How does a small helical protein grip a surface that mixes exposed hydrophobic side chains with positive charges? That is the problem posed by the ferrous iron transporter FeoA-like domain-containing protein from Sphingomonadales, whose strands offer mostly alanines and valines, bordered by loops bearing phenylalanines and arginines. Every structure here is predicted, and every binding outcome is computed from those structures rather than measured.

The target's sequence: MIHHPSSDISTDTDTLDNLAPLVRAEILSVDWSVLAPDEGKRLRALGLDEGSRVAIAHRGVFFGKDPIALVIGRTVVAIRRGHAKAMRVRII

The starting minibinder, 84 residues long: SRELLEEVLAFIKTMSGEQRRLHEAVMRRLRRKARRIKRMSLKEAMKEVGRIVGEEAKKLGVSAENAIIIAGIAQVLVADALNQ

Modelled complex:
């Protein structure tokens, strides 16, 4: 579902793993304790943190895993679905 | 959206050699199948893109991580094309 831009906090929030593909969102919080230290450091270096604007480019169960392709600025990364659950978002 | 497409196009300019080899193989197949894909729903097209990426990644020995990244790129490109 796509919402018009709004600064109102009345919009529904959820975790990143539930975001529909191709929908843009802002990261509201990250539970870094769920991520391995190396993975957390890598994602921060790529620009993923509170306030980051992201989109899911791909989500699905193929390749024997449940990974997500995430667009962050001019970078595309793969993250595990379990790690995406640690990130709350707001659709923008 | 246009912003997402622009971000993906920028990434394509900087992808690694392994990513680029897979991307090119996938786009070649997508171009051959373009007429059929254009008649699909968005959901069907995304599924088909994922299948093609998976097959090409296996052929080329591309890592699962890079295959997922290329699937995302291809899906954005196809979704944009269907919206034309």
């Amino acid at each position: 579902m796509i919402h018009h831009p709004s600064s109102d906090i009345s919009t529904d929030t959820d975790t990143l793993d539930n975001l529909a593909p191709l929908v843009r969102a802002e990261i509201l919080s990250v539970d870094w304790s769920v991520l391995a230290p190396d993975e957390g450091k890598r994602l921060r270096a790529l620009g993923l943190d509170e306030g980051s604007r992201v989109a899911i480019a791909h989500r699905g169960v193929f390749f024997g895993k449940d990974p997500i392709a995430l667009v962050i600025g001019r970078t595309v990364v793969a993250i595990r679905r379990g790690h995406a659950k640690a990130m709350r978002v707001r659709i923008i | 959206s246009r912003e997402l497409l622009e971000e993906v196009l920028a990434f394509i300019k900087t992808m690694s050699g392994e990513q680029r080899r897979l991307h090119e193989a996938v786009m070649r197949r997508l171009r051959r199948k373009a007429r059929r894909i254009k008649r699909m729903s968005l959901k069907e097209a995304m599924k088909e893109v994922g299948r093609i990426v998976g097959e090409e990644a296996k052929k080329l020995g591309v890592s699962a991580e890079n295959a997922i990244i290329i699937a995302g790129i291809a899906q954005v490109l196809v979704a944009d094309a269907l919206n034309q």

At the start, the binder's helix 1 lays Leu4 and Phe11 against the strands and pairs Glu3 and Glu7 with the target's Arg24. Helix 4 meets the strands too, along with the target's Phe62 and Phe63. Each round changes the binder and is compared with the baseline, the best design so far.

## Round 1: positions 8 and 67

What happens with arginine in place of Val8 and phenylalanine in place of Ala67? The result is a large predicted loss. In the baseline, Val8 only grazes the target's Val71, while Ala67 rests on the target's Phe63. Both replacements are much bulkier and may not fit, but the variant has no reliable placement in which to check this.

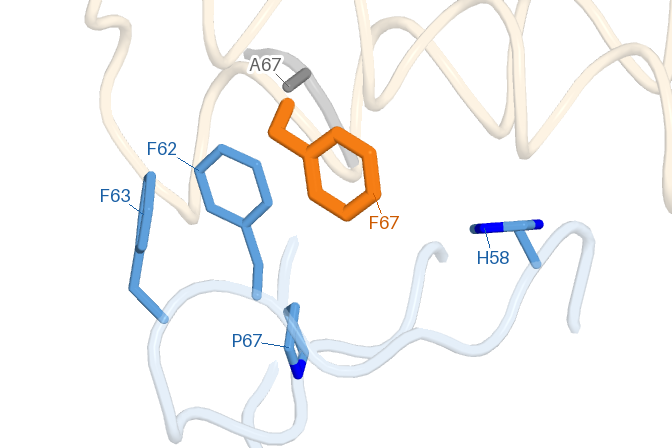
Phenylalanine in place of Ala67 near the target's Phe62 and Phe63, with the old side chain gray, the new one orange and target residues blue. Throughout, dashed lines are the polar contacts of just the one model drawn; the discussion ignores those that don't recur across predictions.

## Round 2: positions 3 and 7

What about arginine in place of both Glu3 and Glu7? This design is predicted to bind far more weakly. Both salt bridges to the target's Arg24 disappear, although the new Arg7 hydrogen-bonds to the backbone of the target's Gly73. Putting positive charges beside an arginine probably turns attraction into repulsion.

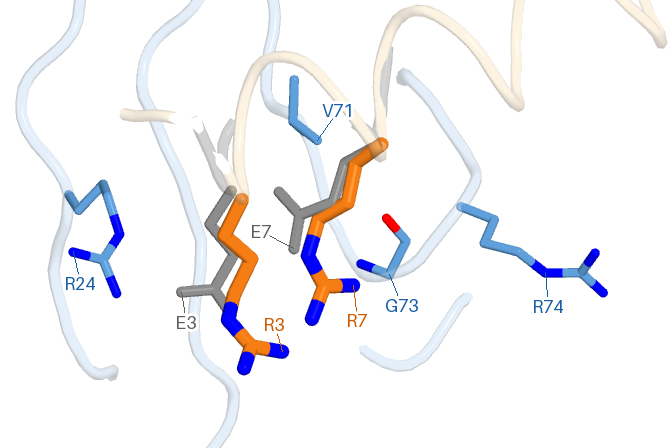
Arginine in place of Glu3 and Glu7, with the target's Arg24, Val71, Gly73 and Arg74.

## Round 3: positions 65 and 68

How does helix 4 fare with aspartate in place of Glu65 and glycine in place of Ile68? The pair brings a predicted gain and becomes the baseline. Glycine gives up most of isoleucine's contact with the target's Phe62, Pro67, Ala69 and Ala78. However, the binder's Asp65 and Ile69 now meet that same Ala78, and its Ala64 reaches the target's Phe62 and Lys65. The helix may settle closer, though neither change can be credited alone.

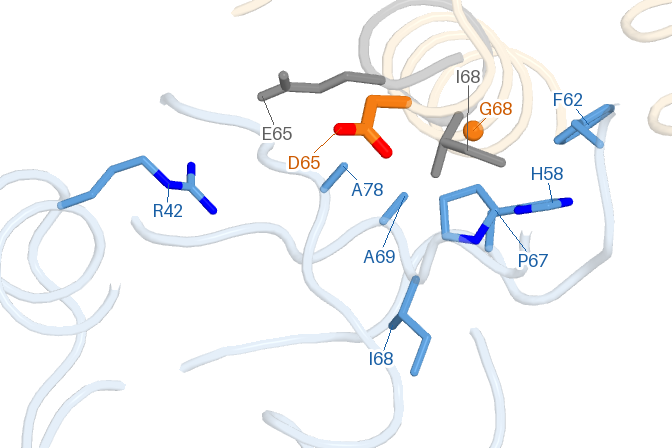
Glycine in place of Ile68 and aspartate in place of Glu65, with the target's Phe62, Pro67, Ala69 and Ala78.

## Round 4: positions 11 and 64

What follows from leucine in place of Phe11 and tyrosine in place of Ala64? Together they are computed to be strongly unfavorable. Phe11 had covered the target's Thr75 and Val76, and Ala64 sat against the target's Phe62 and Lys65. No dependable complex emerges, so lost coverage at one position and crowding at the other are only possibilities.

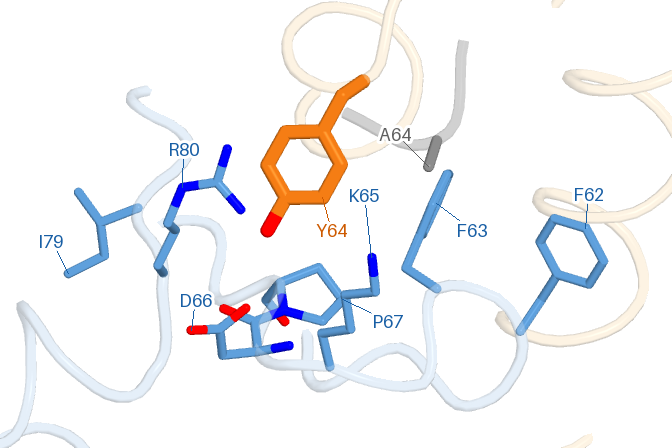
Tyrosine in place of Ala64, with the target's Phe62, Phe63, Lys65 and Pro67.

## Round 5: positions 10 and 71

Where do aspartate in place of Ala10 and threonine in place of Ala71 lead? They are expected to reduce affinity greatly. The contacts do not explain it: Asp10 adds a salt bridge to the target's Arg74, and Thr71 still touches the target's His58 and Phe62. Both residues favor helices less than alanine does, which may matter.

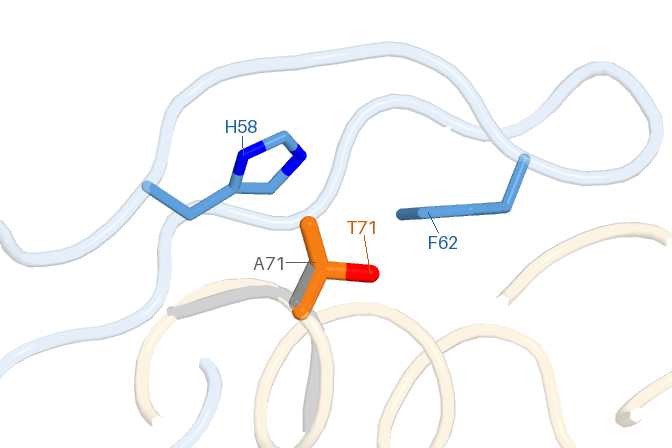
Threonine in place of Ala71, with the target's His58 and Phe62.

## Round 6: positions 65 and 71

And glutamate in place of Asp65, with glycine in place of Ala71? The variant is predicted to bind much worse. Position 65 lets go of the target's Ala78, and position 71 of the target's His58 and Phe62. The binder shifts, and its Glu3 loses the salt bridge to the target's Arg24. The two original side chains may help seat the whole binder.

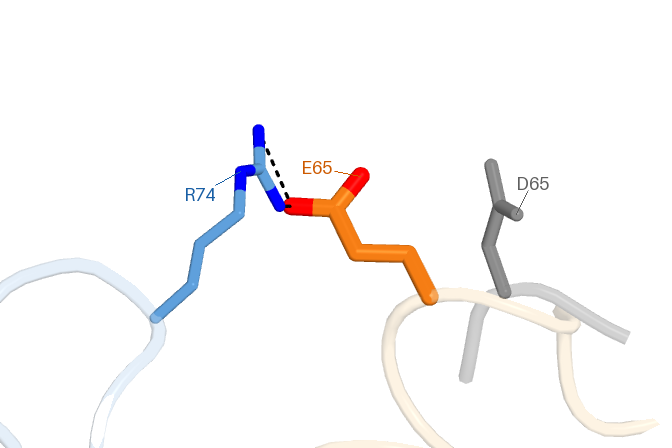
Glutamate in place of Asp65, with the target's Arg74 and the old binder overlaid on the new pose.

## Round 7: positions 3 and 67

What comes of valine in place of Glu3 and glutamate in place of Ala67? The answer is a predicted loss. Val3 trades the salt bridge with the target's Arg24 for contact with the target's Leu22, while Glu67 abandons alanine's contact with the target's Phe62. Helix 3 also loses contacts with the target's Phe62 and Phe63, perhaps because a carboxylate suits that aromatic patch poorly.

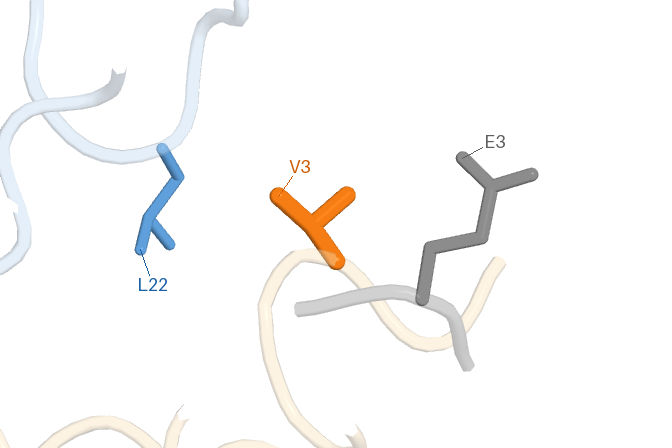
Valine in place of Glu3, with the target's Leu22 and the old binder overlaid on the new pose.

## Round 8: positions 58 and 72

How about isoleucine in place of Lys58 and asparagine in place of Gly72? These changes are computed to be highly unfavorable. In the baseline, Lys58 on helix 3 lies against the target's Phe63, and Gly72 skims the target's Ala57, His58 and Ala69. Asparagine may lack room so near the strands, but the variant's position is too uncertain to tell.

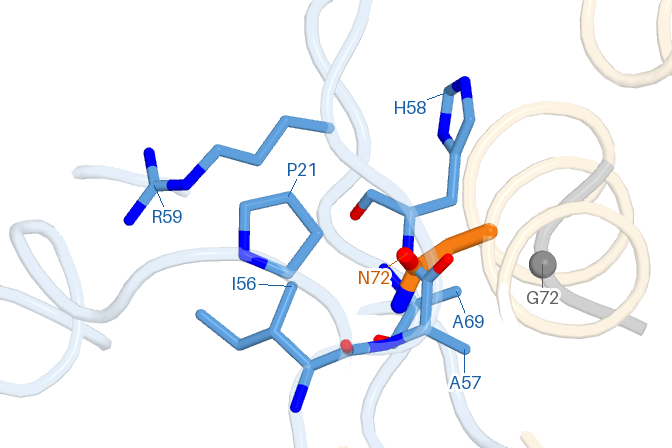
Asparagine in place of Gly72, overlaid on the baseline's pose, with the target's Ala57, His58 and Ala69.

## Round 9: positions 4 and 72

What should we expect from isoleucine in place of Leu4 and alanine in place of Gly72? They produce a large predicted loss, with no trustworthy binding geometry. Leu4 had nestled among the target's Leu22, Ala55 and Val71. Branching nearer the backbone could spoil that fit, or even a methyl group at position 72 could hold helix 4 off the strands.

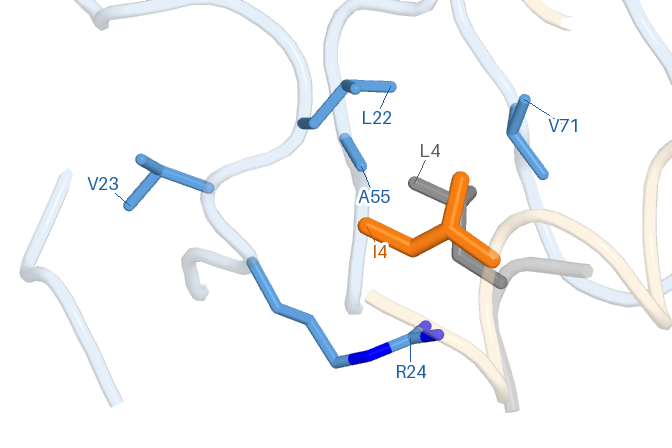
Isoleucine in place of Leu4, with the target's Leu22, Ala55 and Val71.

## Round 10: positions 54 and 65

What do isoleucine in place of Gly54 and glutamine in place of Asp65 do? The binder is predicted to bind far more weakly. Ile54 gains contact with the target's Phe62 and Gln65 retains the target's Ala78, so packing offers no clear explanation. Removing a negative charge near a basic part of the target is one possible cost.

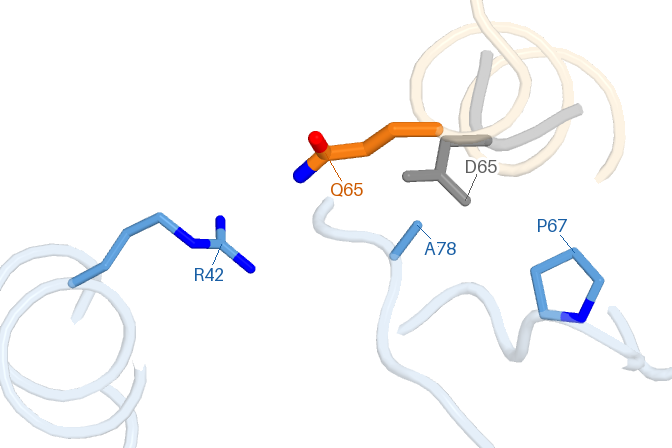
Glutamine in place of Asp65, with the target's Arg42, Pro67 and Ala78.

## Round 11: positions 62 and 69

What if we put leucine in place of Val62 and tryptophan in place of Ile69? The combination is expected to reduce affinity sharply. Ile69 had fitted against the target's Val76, Val77 and Ala78, whereas tryptophan meets the target's Val71, Arg74 and Val76 in a different binding arrangement. Loop position 62 loses its faint touch on the target's Phe63. The indole ring may be too large for the original seat.

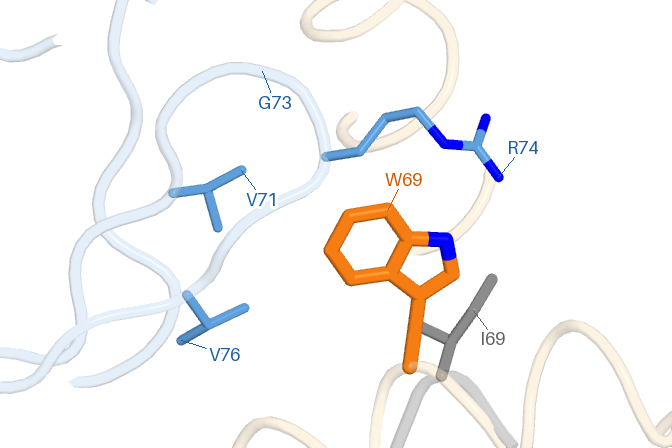
Tryptophan in place of Ile69, with the target's Val71, Arg74 and Val76 and the old binder overlaid on the new pose.

## Round 12: positions 71 and 72

How do serine in place of Ala71 and histidine in place of Gly72 fare? This variant is predicted to bind much worse and cannot be placed with confidence. Both original residues face the target around His58. Every replacement of Gly72 so far accompanies an uncertain complex, suggesting a tight space, although each comes with a second change.

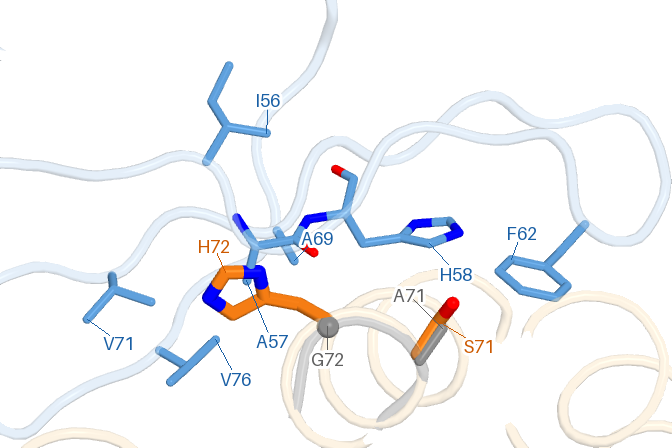
Serine in place of Ala71 and histidine in place of Gly72, overlaid on the baseline's pose, with the target's Ala57, His58, Phe62 and Ala69.

## Round 13: positions 7 and 64

What is the effect of aspartate in place of Glu7 and phenylalanine in place of Ala64? A large predicted loss follows. Asp7 keeps the target's Gly73 but loses its Arg24 and Val71, presumably because the shorter acid lacks the reach. Phe64 meets the target's Phe63 and Pro67 instead of its Phe62 and Lys65.

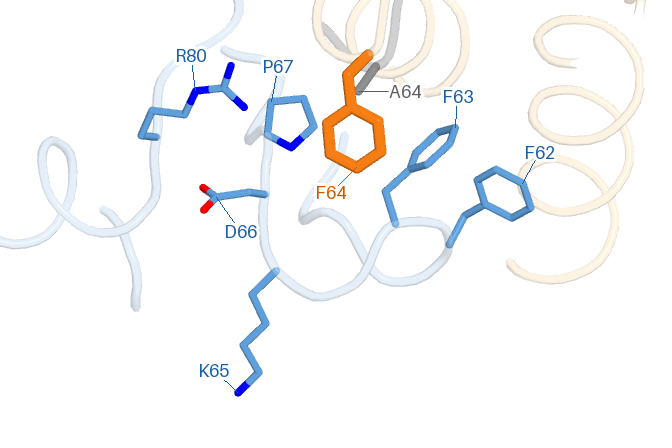
Phenylalanine in place of Ala64, with the target's Phe62, Phe63, Lys65 and Pro67.

## Round 14: positions 64 and 68

What about glutamate in place of Ala64 and valine in place of Gly68? This design is predicted to bind more tightly and becomes the baseline. Glu64 forms a salt bridge with the target's Lys65 and touches its Phe63, while Val68 lies against the target's Phe62, Pro67, Ala69 and Ala78. Charge pairing, added hydrophobic contact or both could be responsible.

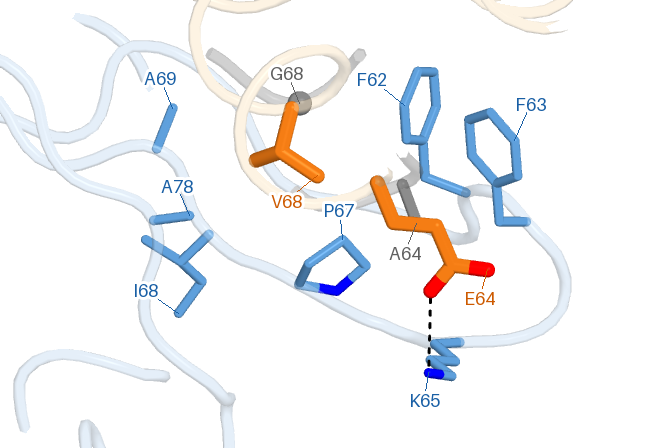
Valine in place of Gly68 and glutamate in place of Ala64, with the target's Phe62, Phe63, Lys65, Pro67 and Ala78.

## Round 15: positions 68 and 75

Where do glycine in place of Val68 and asparagine in place of Gln75 take us? They are expected to enhance affinity, and both pass into the baseline. Gln75 had hydrogen-bonded to the target's His58, and the shorter Asn75 bonds to the backbone of the target's Ala57. Valine's packing goes, as does the Glu64 bridge to the target's Lys65. In return, the binder's Leu42, Met46 and Ala57 reach the target's Leu22, Pro21 and Phe63, respectively. Smaller side chains on helix 4 may let helix 3 approach.

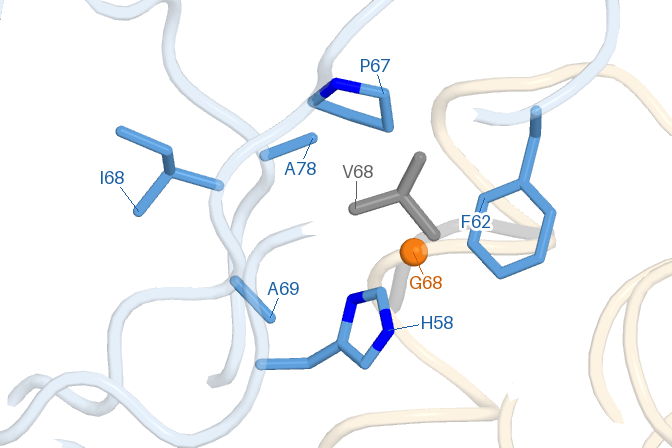
Glycine in place of Val68, with the target's His58, Phe62, Pro67 and Ala69.

## Round 16: positions 10 and 68

What happens with aspartate in place of Ala10 and serine in place of Gly68? Predicted binding is about the same, so the baseline stands. Asp10 keeps alanine's contact with the target's Arg74. Ser68 touches the target's Phe62 and Pro67 and hydrogen-bonds to its Ala69 backbone, perhaps just repaying the cost of taking a hydroxyl out of water. Tolerance of Asp10 here points tentatively to Thr71 as the trouble in round 5.

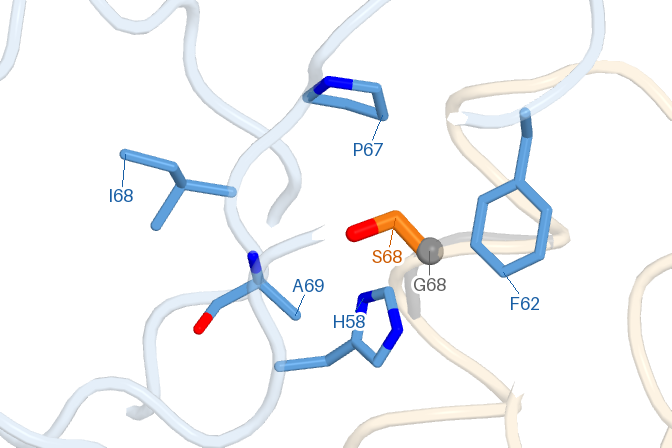
Serine in place of Gly68, with the target's Phe62, Pro67 and Ala69.

## Round 17: positions 17 and 73

And proline in place of Gly17, with valine in place of Ile73? The pair is computed to be roughly neutral and is not kept. Position 17, on helix 2, has no lasting contact with the target in either form, and both side chains at position 73 merely brush the target's Val76. Neither seems to carry much of the interface.

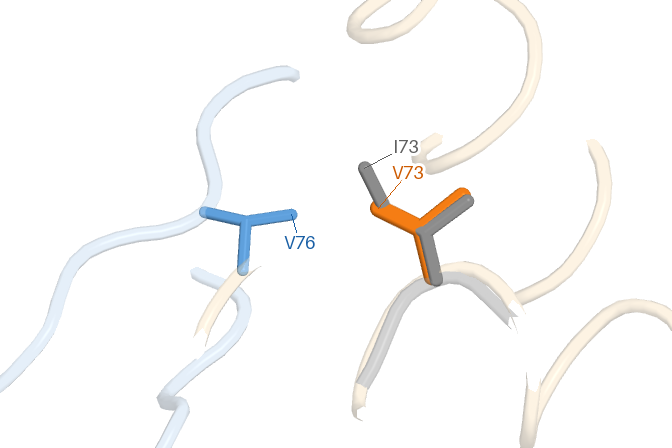
Valine in place of Ile73, with the target's Val76.

## Round 18: positions 7 and 68

What comes of aspartate in place of Glu7 and isoleucine in place of Gly68? The variant is predicted to bind worse. Ile68 makes broad contact, including the target's His58, Phe62 and Pro67, but Asp7 again misses the target's Arg24 and Val71. The binder's Glu64 also switches its salt bridge from the target's Arg80 to its Lys65. Any benefit from the added packing appears to be outweighed.

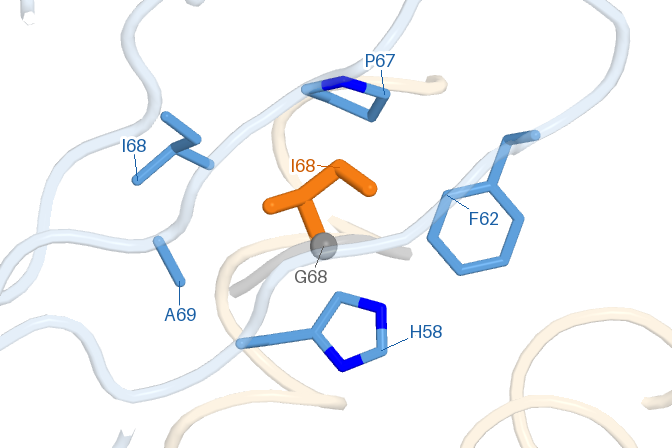
Isoleucine in place of Gly68, with the target's His58, Phe62, Pro67 and Ala69.

## What the target wants

The best design overall comes from round 15 and is predicted to bind far better than the start. It has glutamate in place of Ala64, aspartate in place of Glu65, glycine in place of Ile68 and asparagine in place of Gln75.

Its sequence: SRELLEEVLAFIKTMSGEQRRLHEAVMRRLRRKARRIKRMSLKEAMKEVGRIVGEEAKKLGVSEDNAGIIAGIANVLVADALNQ

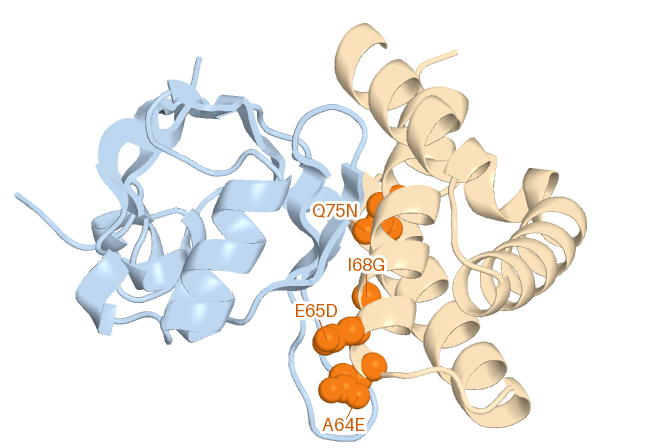
The whole final complex, with the target pale blue, the binder pale orange and side chains that differ from the start as orange spheres.

The predictions favor well-fitted hydrophobic side chains over the strands: Leu4 on the target's Ala55 and Val71, Phe11 on the target's Thr75 and Val76, and Ile69 along the target's Val76 to Ala78. Around these they favor acids facing the target's arginines, with Glu3 and Glu7 reaching its Arg24, and Glu64 and Asp65 its Arg80.

Where helix 4 crosses the target's His58 and Phe62, the predictions favor small residues, especially Ala71 and Gly72, with Asn75 bonding to the target's backbone and helix 3 packing alongside. Position 68 is more permissive: glycine, serine and valine each appear in designs predicted to hold or improve binding. Since every change comes paired with another, these individual preferences remain inferences. The predictions favor avoiding positive charges or a shortened acid opposite the target's Arg24, aromatic bulk at binder positions 64, 67 and 69, and any side chain at binder position 72.